# Design review: a minibinder for a Nesterenkonia glycerol operon regulator

The target was the glycerol operon regulatory protein from Nesterenkonia, and the sequence used may represent a single domain of it. Its site was a mostly helical surface, with hydrophobic side chains flanked by basic ones.

Target sequence: MSKDTNRAGVQSVGRAFELIEVLAGQGGAATLSELSIATELPAATVHRLLRTLIDCGYLVQLRDRRYGLSQKLVPLGDVAARRNRR

Starting minibinder, 81 residues: SDEDDEDIKILEDMLKDAKKTAKKAKKKAAKLLKKIAKDDGDDDDDLDDLEDAILAVEITHAIVALISSYYFRVKLAKNNS

All structures and binding outcomes here were predicted from modeled complexes, and none was measured.

The starting binder met the site with two helices. On helix 1, L11 and M14 covered the target's P75, L76 and V79, while D4, D7 and D17 paired with its basic residues R83, R82 and K72. On helix 2, L55, I59, A62 and I63 lay across a target surface that included S12, V13, A16, T52, L53 and Y58. Each step made one or more swaps in the parent, meaning the best design up to that point.

## 1. T21A

The model said T21A left the strength of the interface about the same. On binder helix 1, T21 had rested against the target's C56, whereas alanine made no lasting contact. That touch appeared to contribute little, and the starting design remained the parent.

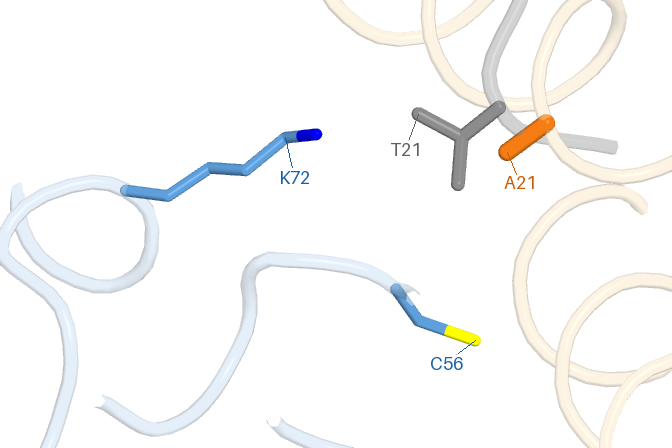
T21A is shown with the old side chain in gray, the new one in orange, and target residues C56 and K72 in blue. Here and below, any dashes link polar atoms that lie close in one sampled model; only those that persist from model to model count as bonds in the text.

## 2. M14T/E58P

The M14T/E58P variant, set against the parent, was predicted to be an equivalent binder. On helix 1, threonine kept methionine's contact with target L76 but not P75. On helix 2, proline stayed against target G9 without glutamate's hydrogen bond to S12. Binder D17 and T60 lost their contacts with target K72 and C56, while binder D48 gained a salt bridge to target R48, perhaps offsetting the losses. Neither swap was kept.

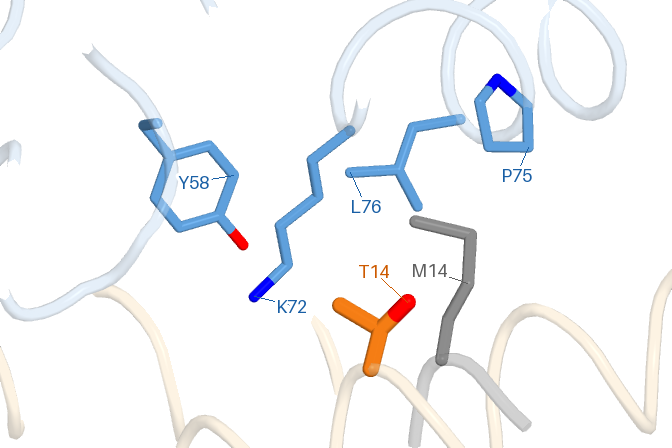
M14T is shown with target residues Y58, K72, P75 and L76.

## 3. D48Q/I63F

With D48Q/I63F, predicted binding improved greatly over the parent. Both swaps lay on helix 2. Binder I63 had reached only the target's Y58, but phenylalanine also met F17 and L73. Binder D48 had no stable partner, whereas glutamine lay against target R48, which binder L55 no longer touched.

A larger aromatic ring filling a hydrophobic patch was a plausible explanation, although the step did not separate the two swaps. Both were carried forward in the new parent.

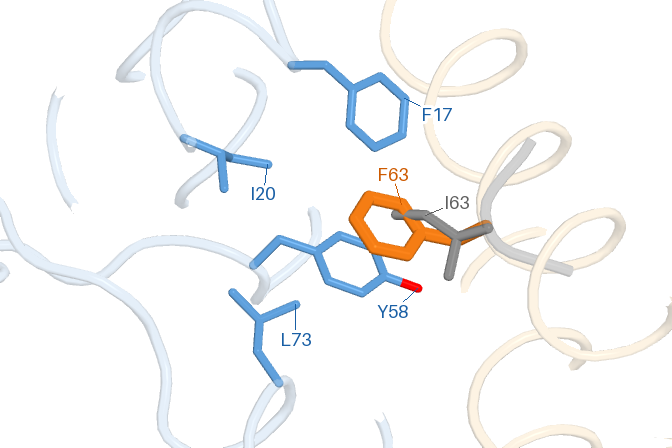
I63F is shown with target residues F17, I20, Y58 and L73.

## 4. I67V

In the model, I67V left binding essentially as it was. Isoleucine on helix 2 had only grazed target L76, and the shorter valine lost that touch. Nearby, binder F63 traded target F17 for L76, and binder I59 picked up target Y58. The hydrophobic contacts seemed to rearrange without net benefit, and the parent stood.

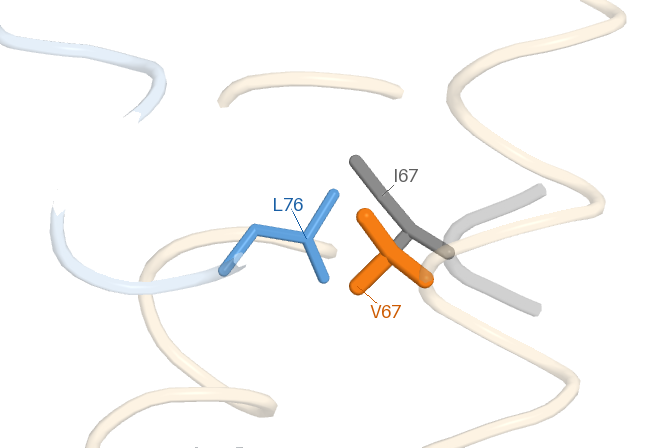
I67V is shown beside target residue L76.

## 5. K26A

Compared with the parent, the K26A variant was expected to bind equally well. Neither lysine nor alanine at this helix 1 position held a contact with the target, consistent with a side chain outside the interface. The swap was not retained.

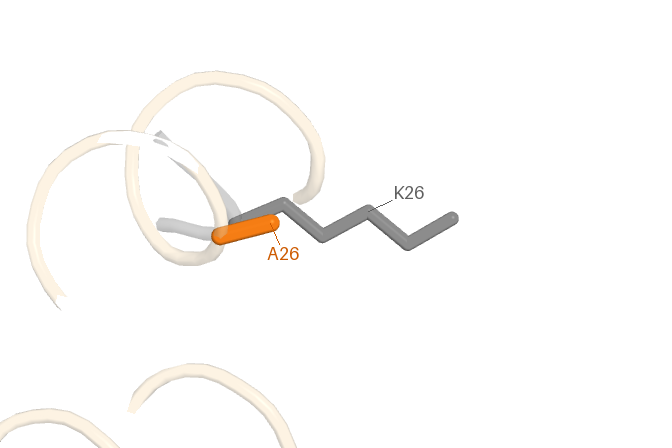
K26A is shown with no target residue near enough to be drawn.

## 6. M14G

For M14G, computed binding stayed level with the parent. Glycine removed the helix 1 side chain that had covered target P75 and L76. Meanwhile, binder L55 and E58 gained contact with target V13, and binder I67 with target L76. Methionine therefore looked dispensable, possibly because helix 2 compensated. The parent kept M14.

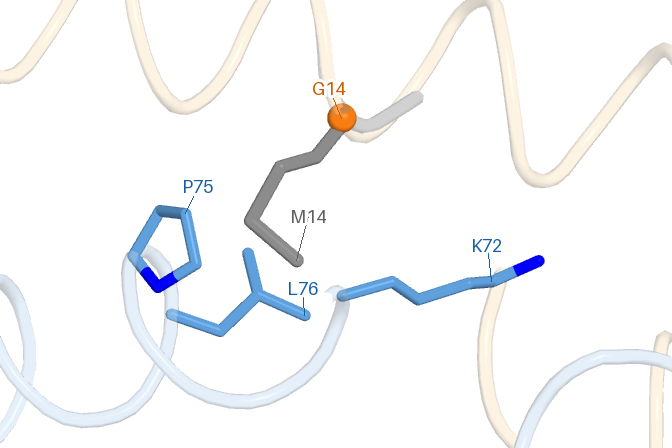
M14G is shown with target residues K72, P75 and L76.

## 7. F63W/L66F

According to the model, F63W/L66F neither strengthened nor weakened the interface appreciably. On helix 2, tryptophan retained phenylalanine's contacts with target F17, Y58 and L73 and added L76. Binder F66 met target L76 as leucine had, and binder I59 and I67 gained target Y58 and L76, respectively. The patch apparently had room for larger rings but offered no further reward for them. The parent was unchanged.

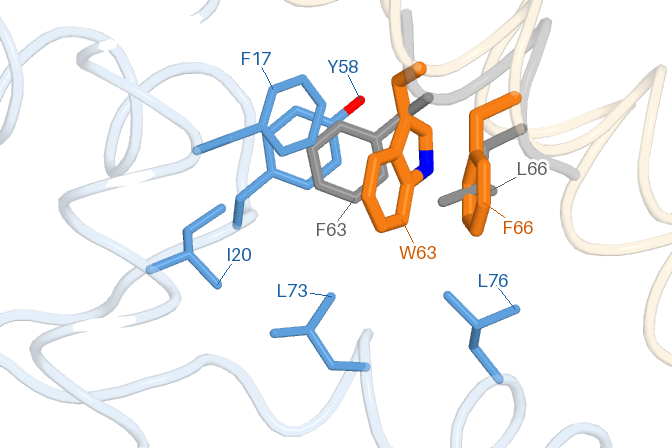
F63W/L66F is shown with target residues F17, I20, Y58, L73 and L76.

## 8. I10Y

The I10Y variant was a weaker predicted binder than the parent. Isoleucine on helix 1 had sat against target P75 and V79, while tyrosine found no steady partner. A compact, branched side chain probably suited this nonpolar surface better than a long ring with a polar tip. I10 was retained.

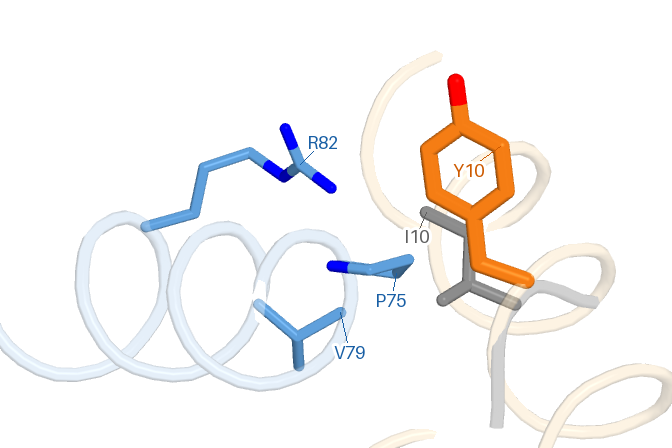
I10Y is shown with target residues P75, V79 and R82.

## 9. D17S/D52Q

With D17S/D52Q, predicted binding deteriorated sharply. In the parent, D17 on helix 1 formed a salt bridge with target K72, and D52 on helix 2 lightly brushed target R48 and T52. The variant could not be placed reliably on the target, so its contacts were unknown. Removing negative charge opposite basic residues was a reasonable suspect, but neither swap could be blamed individually. Both were discarded.

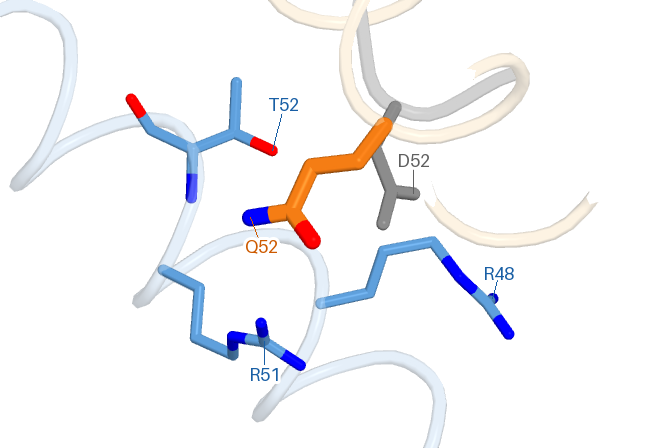
D52Q is shown with target residues R48, R51 and T52.

## 10. M14S/A56M

The model found the interface about as strong with M14S/A56M as without. On helix 1, serine gave up target P75 and only skimmed L76. On helix 2, A56 had been in marginal contact with target T52 and C56, and methionine settled against D55 and C56. Binder L55 and E58 also gained target V13, and binder I59 gained target C56. These exchanges brought no evident advantage, and neither swap went forward.

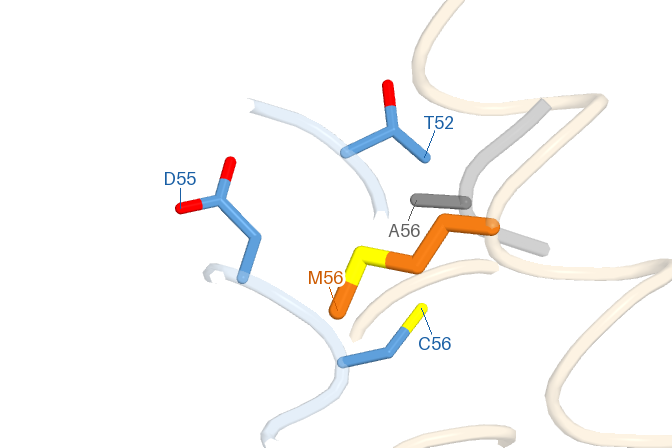
A56M is shown with target residues T52, D55 and C56.

## 11. D17F/L55F

Set against the parent, the D17F/L55F variant was computed to bind more weakly. The new ring on helix 1 lay against target Y58 and K72, but could not replace aspartate's salt bridge to that lysine. On helix 2, phenylalanine kept leucine's contacts with target S12 and L49 and lost T52. Either loss could have mattered, although removal of binder D17 was a feature shared with step 9. The pair was dropped.

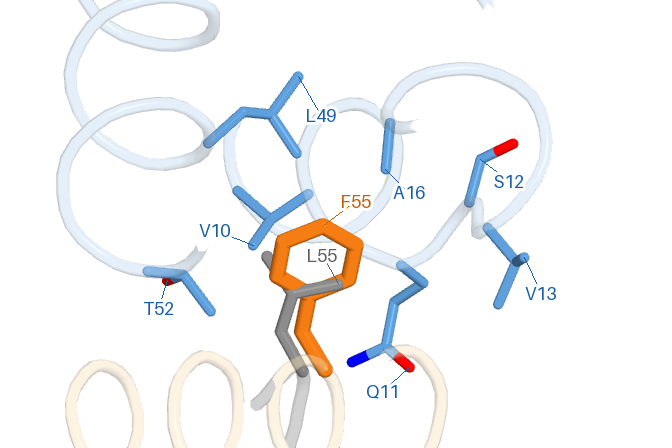
L55F is shown with target residues including S12, V13, A16, L49 and T52.

## 12. A56Y

For A56Y, modeled binding fell far below that of the parent. Where alanine on helix 2 had scarcely reached target T52 and C56, tyrosine pressed against both and against D55. Binder I59 gained target T52, but binder T21, Q48 and L55 lost target C56, R48 and S12, respectively.

Since flexible methionine had been tolerated here in step 10, alongside M14S, the likely problem was a broad, rigid ring displacing the surrounding interface. The parent kept A56.

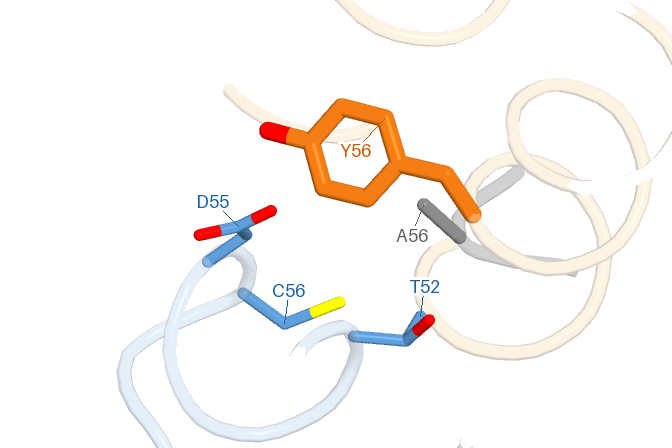
A56Y is shown with target residues T52, D55 and C56.

## 13. Q48M/F63I

The model said Q48M/F63I weakened the interface. On helix 2, methionine lay against target R48 as glutamine had, and binder E51 gained a salt bridge to that arginine. Isoleucine at binder position 63 still met target F17 and Y58 but fell short of L73. Together with step 3, this suggested that the ring's reach was useful, though position 48 changed on both occasions. Q48 and F63 stayed.

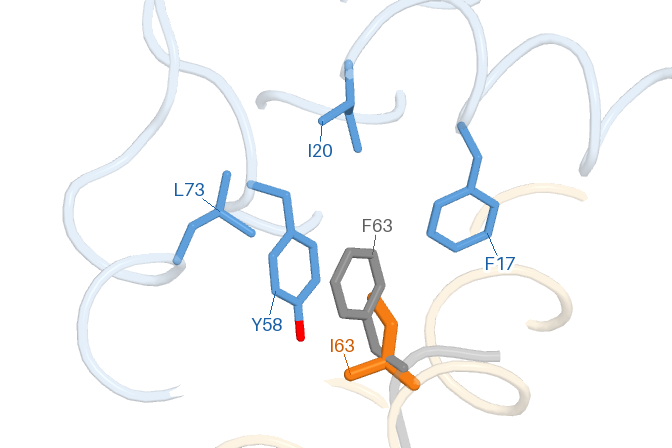
F63I is shown with target residues F17, I20, Y58 and L73.

## 14. T21S

The T21S variant matched the parent in predicted binding. In this comparison, threonine on helix 1 touched target C56 and hydrogen-bonded to K72, and serine preserved only the hydrogen bond. Binder I59 took up contact with target C56, while binder L55 and E58 gained target V13. Threonine's methyl group seemed unnecessary, but removing it gave no benefit, and the parent stood.

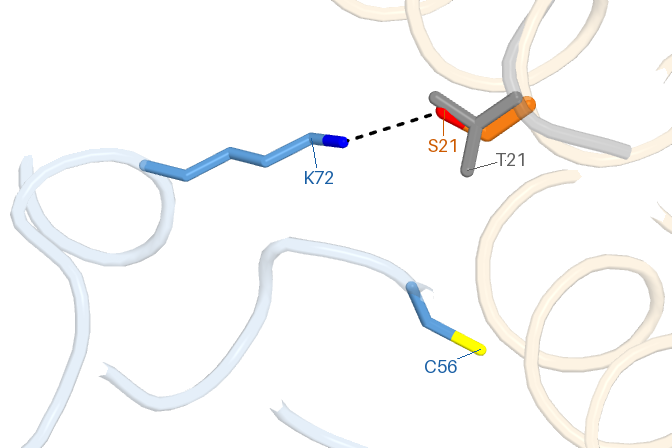
T21S is shown with target residues C56 and K72.

## 15. M14Y

With M14Y, computed binding declined relative to the parent. Tyrosine on helix 1 kept methionine's contact with target L76, lost P75, and lay against K72 while hydrogen-bonding to its backbone. Binder L55 and I59 gained target R48 and T52, but binder Q48 lost target R48 and binder F63 lost target L73.

Smaller residues at position 14 had given up target P75 without penalty, so the cost more likely came from the ring disturbing nearby packing. The swap was rejected.

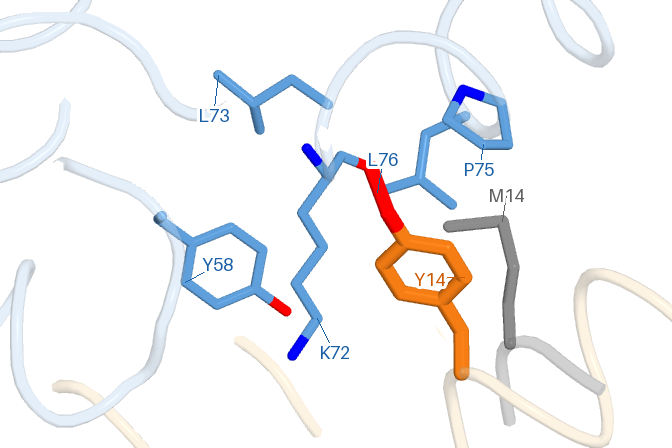
M14Y is shown with target residues Y58, K72, L73, P75 and L76.

## 16. A62I

In the model, A62I strengthened the interface. Alanine on helix 2 already touched target F17, and isoleucine kept the same partner. Around it, binder L55 and E58 gained target V13 and binder F63 gained target L76, while binder D7 lost target V79.

The added contacts had also appeared in neutral steps, so they did not explain the result alone. Fuller coverage of the target's F17 ring by a larger aliphatic side chain was a plausible reason. A62I was carried forward in the new parent.

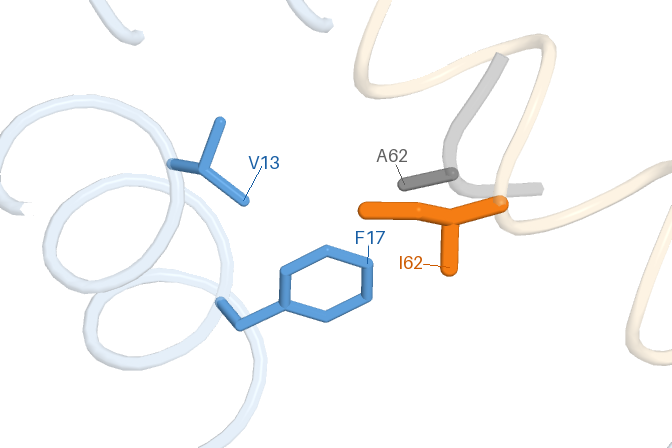
A62I is shown with target residues V13 and F17.

## 17. T21A

Against the updated parent, the T21A variant was predicted to be an equivalent binder. Threonine's contact from helix 1 to target C56 dwindled to a faint touch with alanine. As in steps 1 and 14, trimming this side chain seemed to matter little, and the swap was not kept.

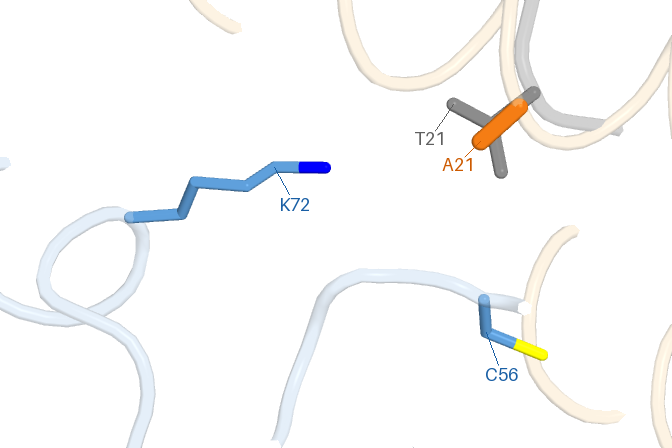
T21A is shown with target residues C56 and K72.

## The resulting design

The best design carried D48Q/A62I/I63F and was predicted to bind far better than the start, with a confidently modeled interface.

Final sequence: SDEDDEDIKILEDMLKDAKKTAKKAKKKAAKLLKKIAKDDGDDDDDLQDLEDAILAVEITHIFVALISSYYFRVKLAKNNS

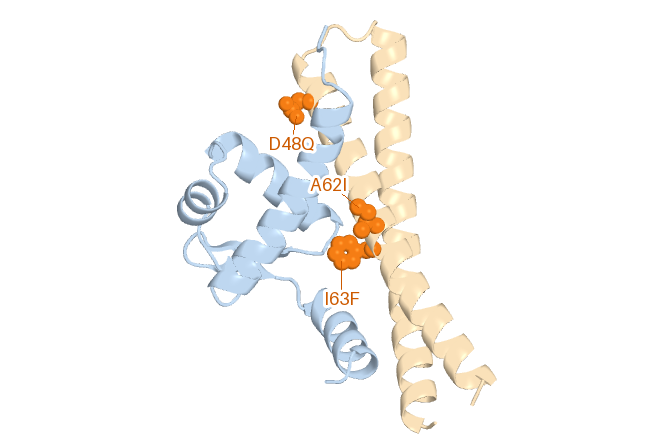
The whole final complex is shown with the target in pale blue, the binder in pale orange, and the side chains changed by D48Q/A62I/I63F as orange spheres.

## What this target wanted from a binder

The predictions favored a hydrophobic center on binder helix 2: isoleucine at 62 against target F17, and an aromatic residue at 63 against target F17, Y58, L73 and L76. Phenylalanine sufficed, though its gain came together with glutamine at 48, opposite target R48. Aliphatic binder residues extended this surface, with L55 meeting target S12, V13 and T52, and I59 meeting target A16 and L53. On helix 1, isoleucine was preferred to tyrosine at 10, facing target P75 and V79.

Around that center, the favored design kept acids opposite the target's bases: binder D17 with K72, D52 with R48, and D4 and D7 with the R82 and R83 pair. Binder Y70 also covered target V79, A80 and R83 and hydrogen-bonded to N84. None of these binder residues was tested alone.

Smaller side chains were tolerated at binder positions 14, 21, 26 and 67. The predictions disfavored tyrosine at 10, 14 and especially 56, as well as both paired swaps that removed D17. Added bulk was favored beside the target's F17, but brought no predicted gain where it was tried against P75 or C56.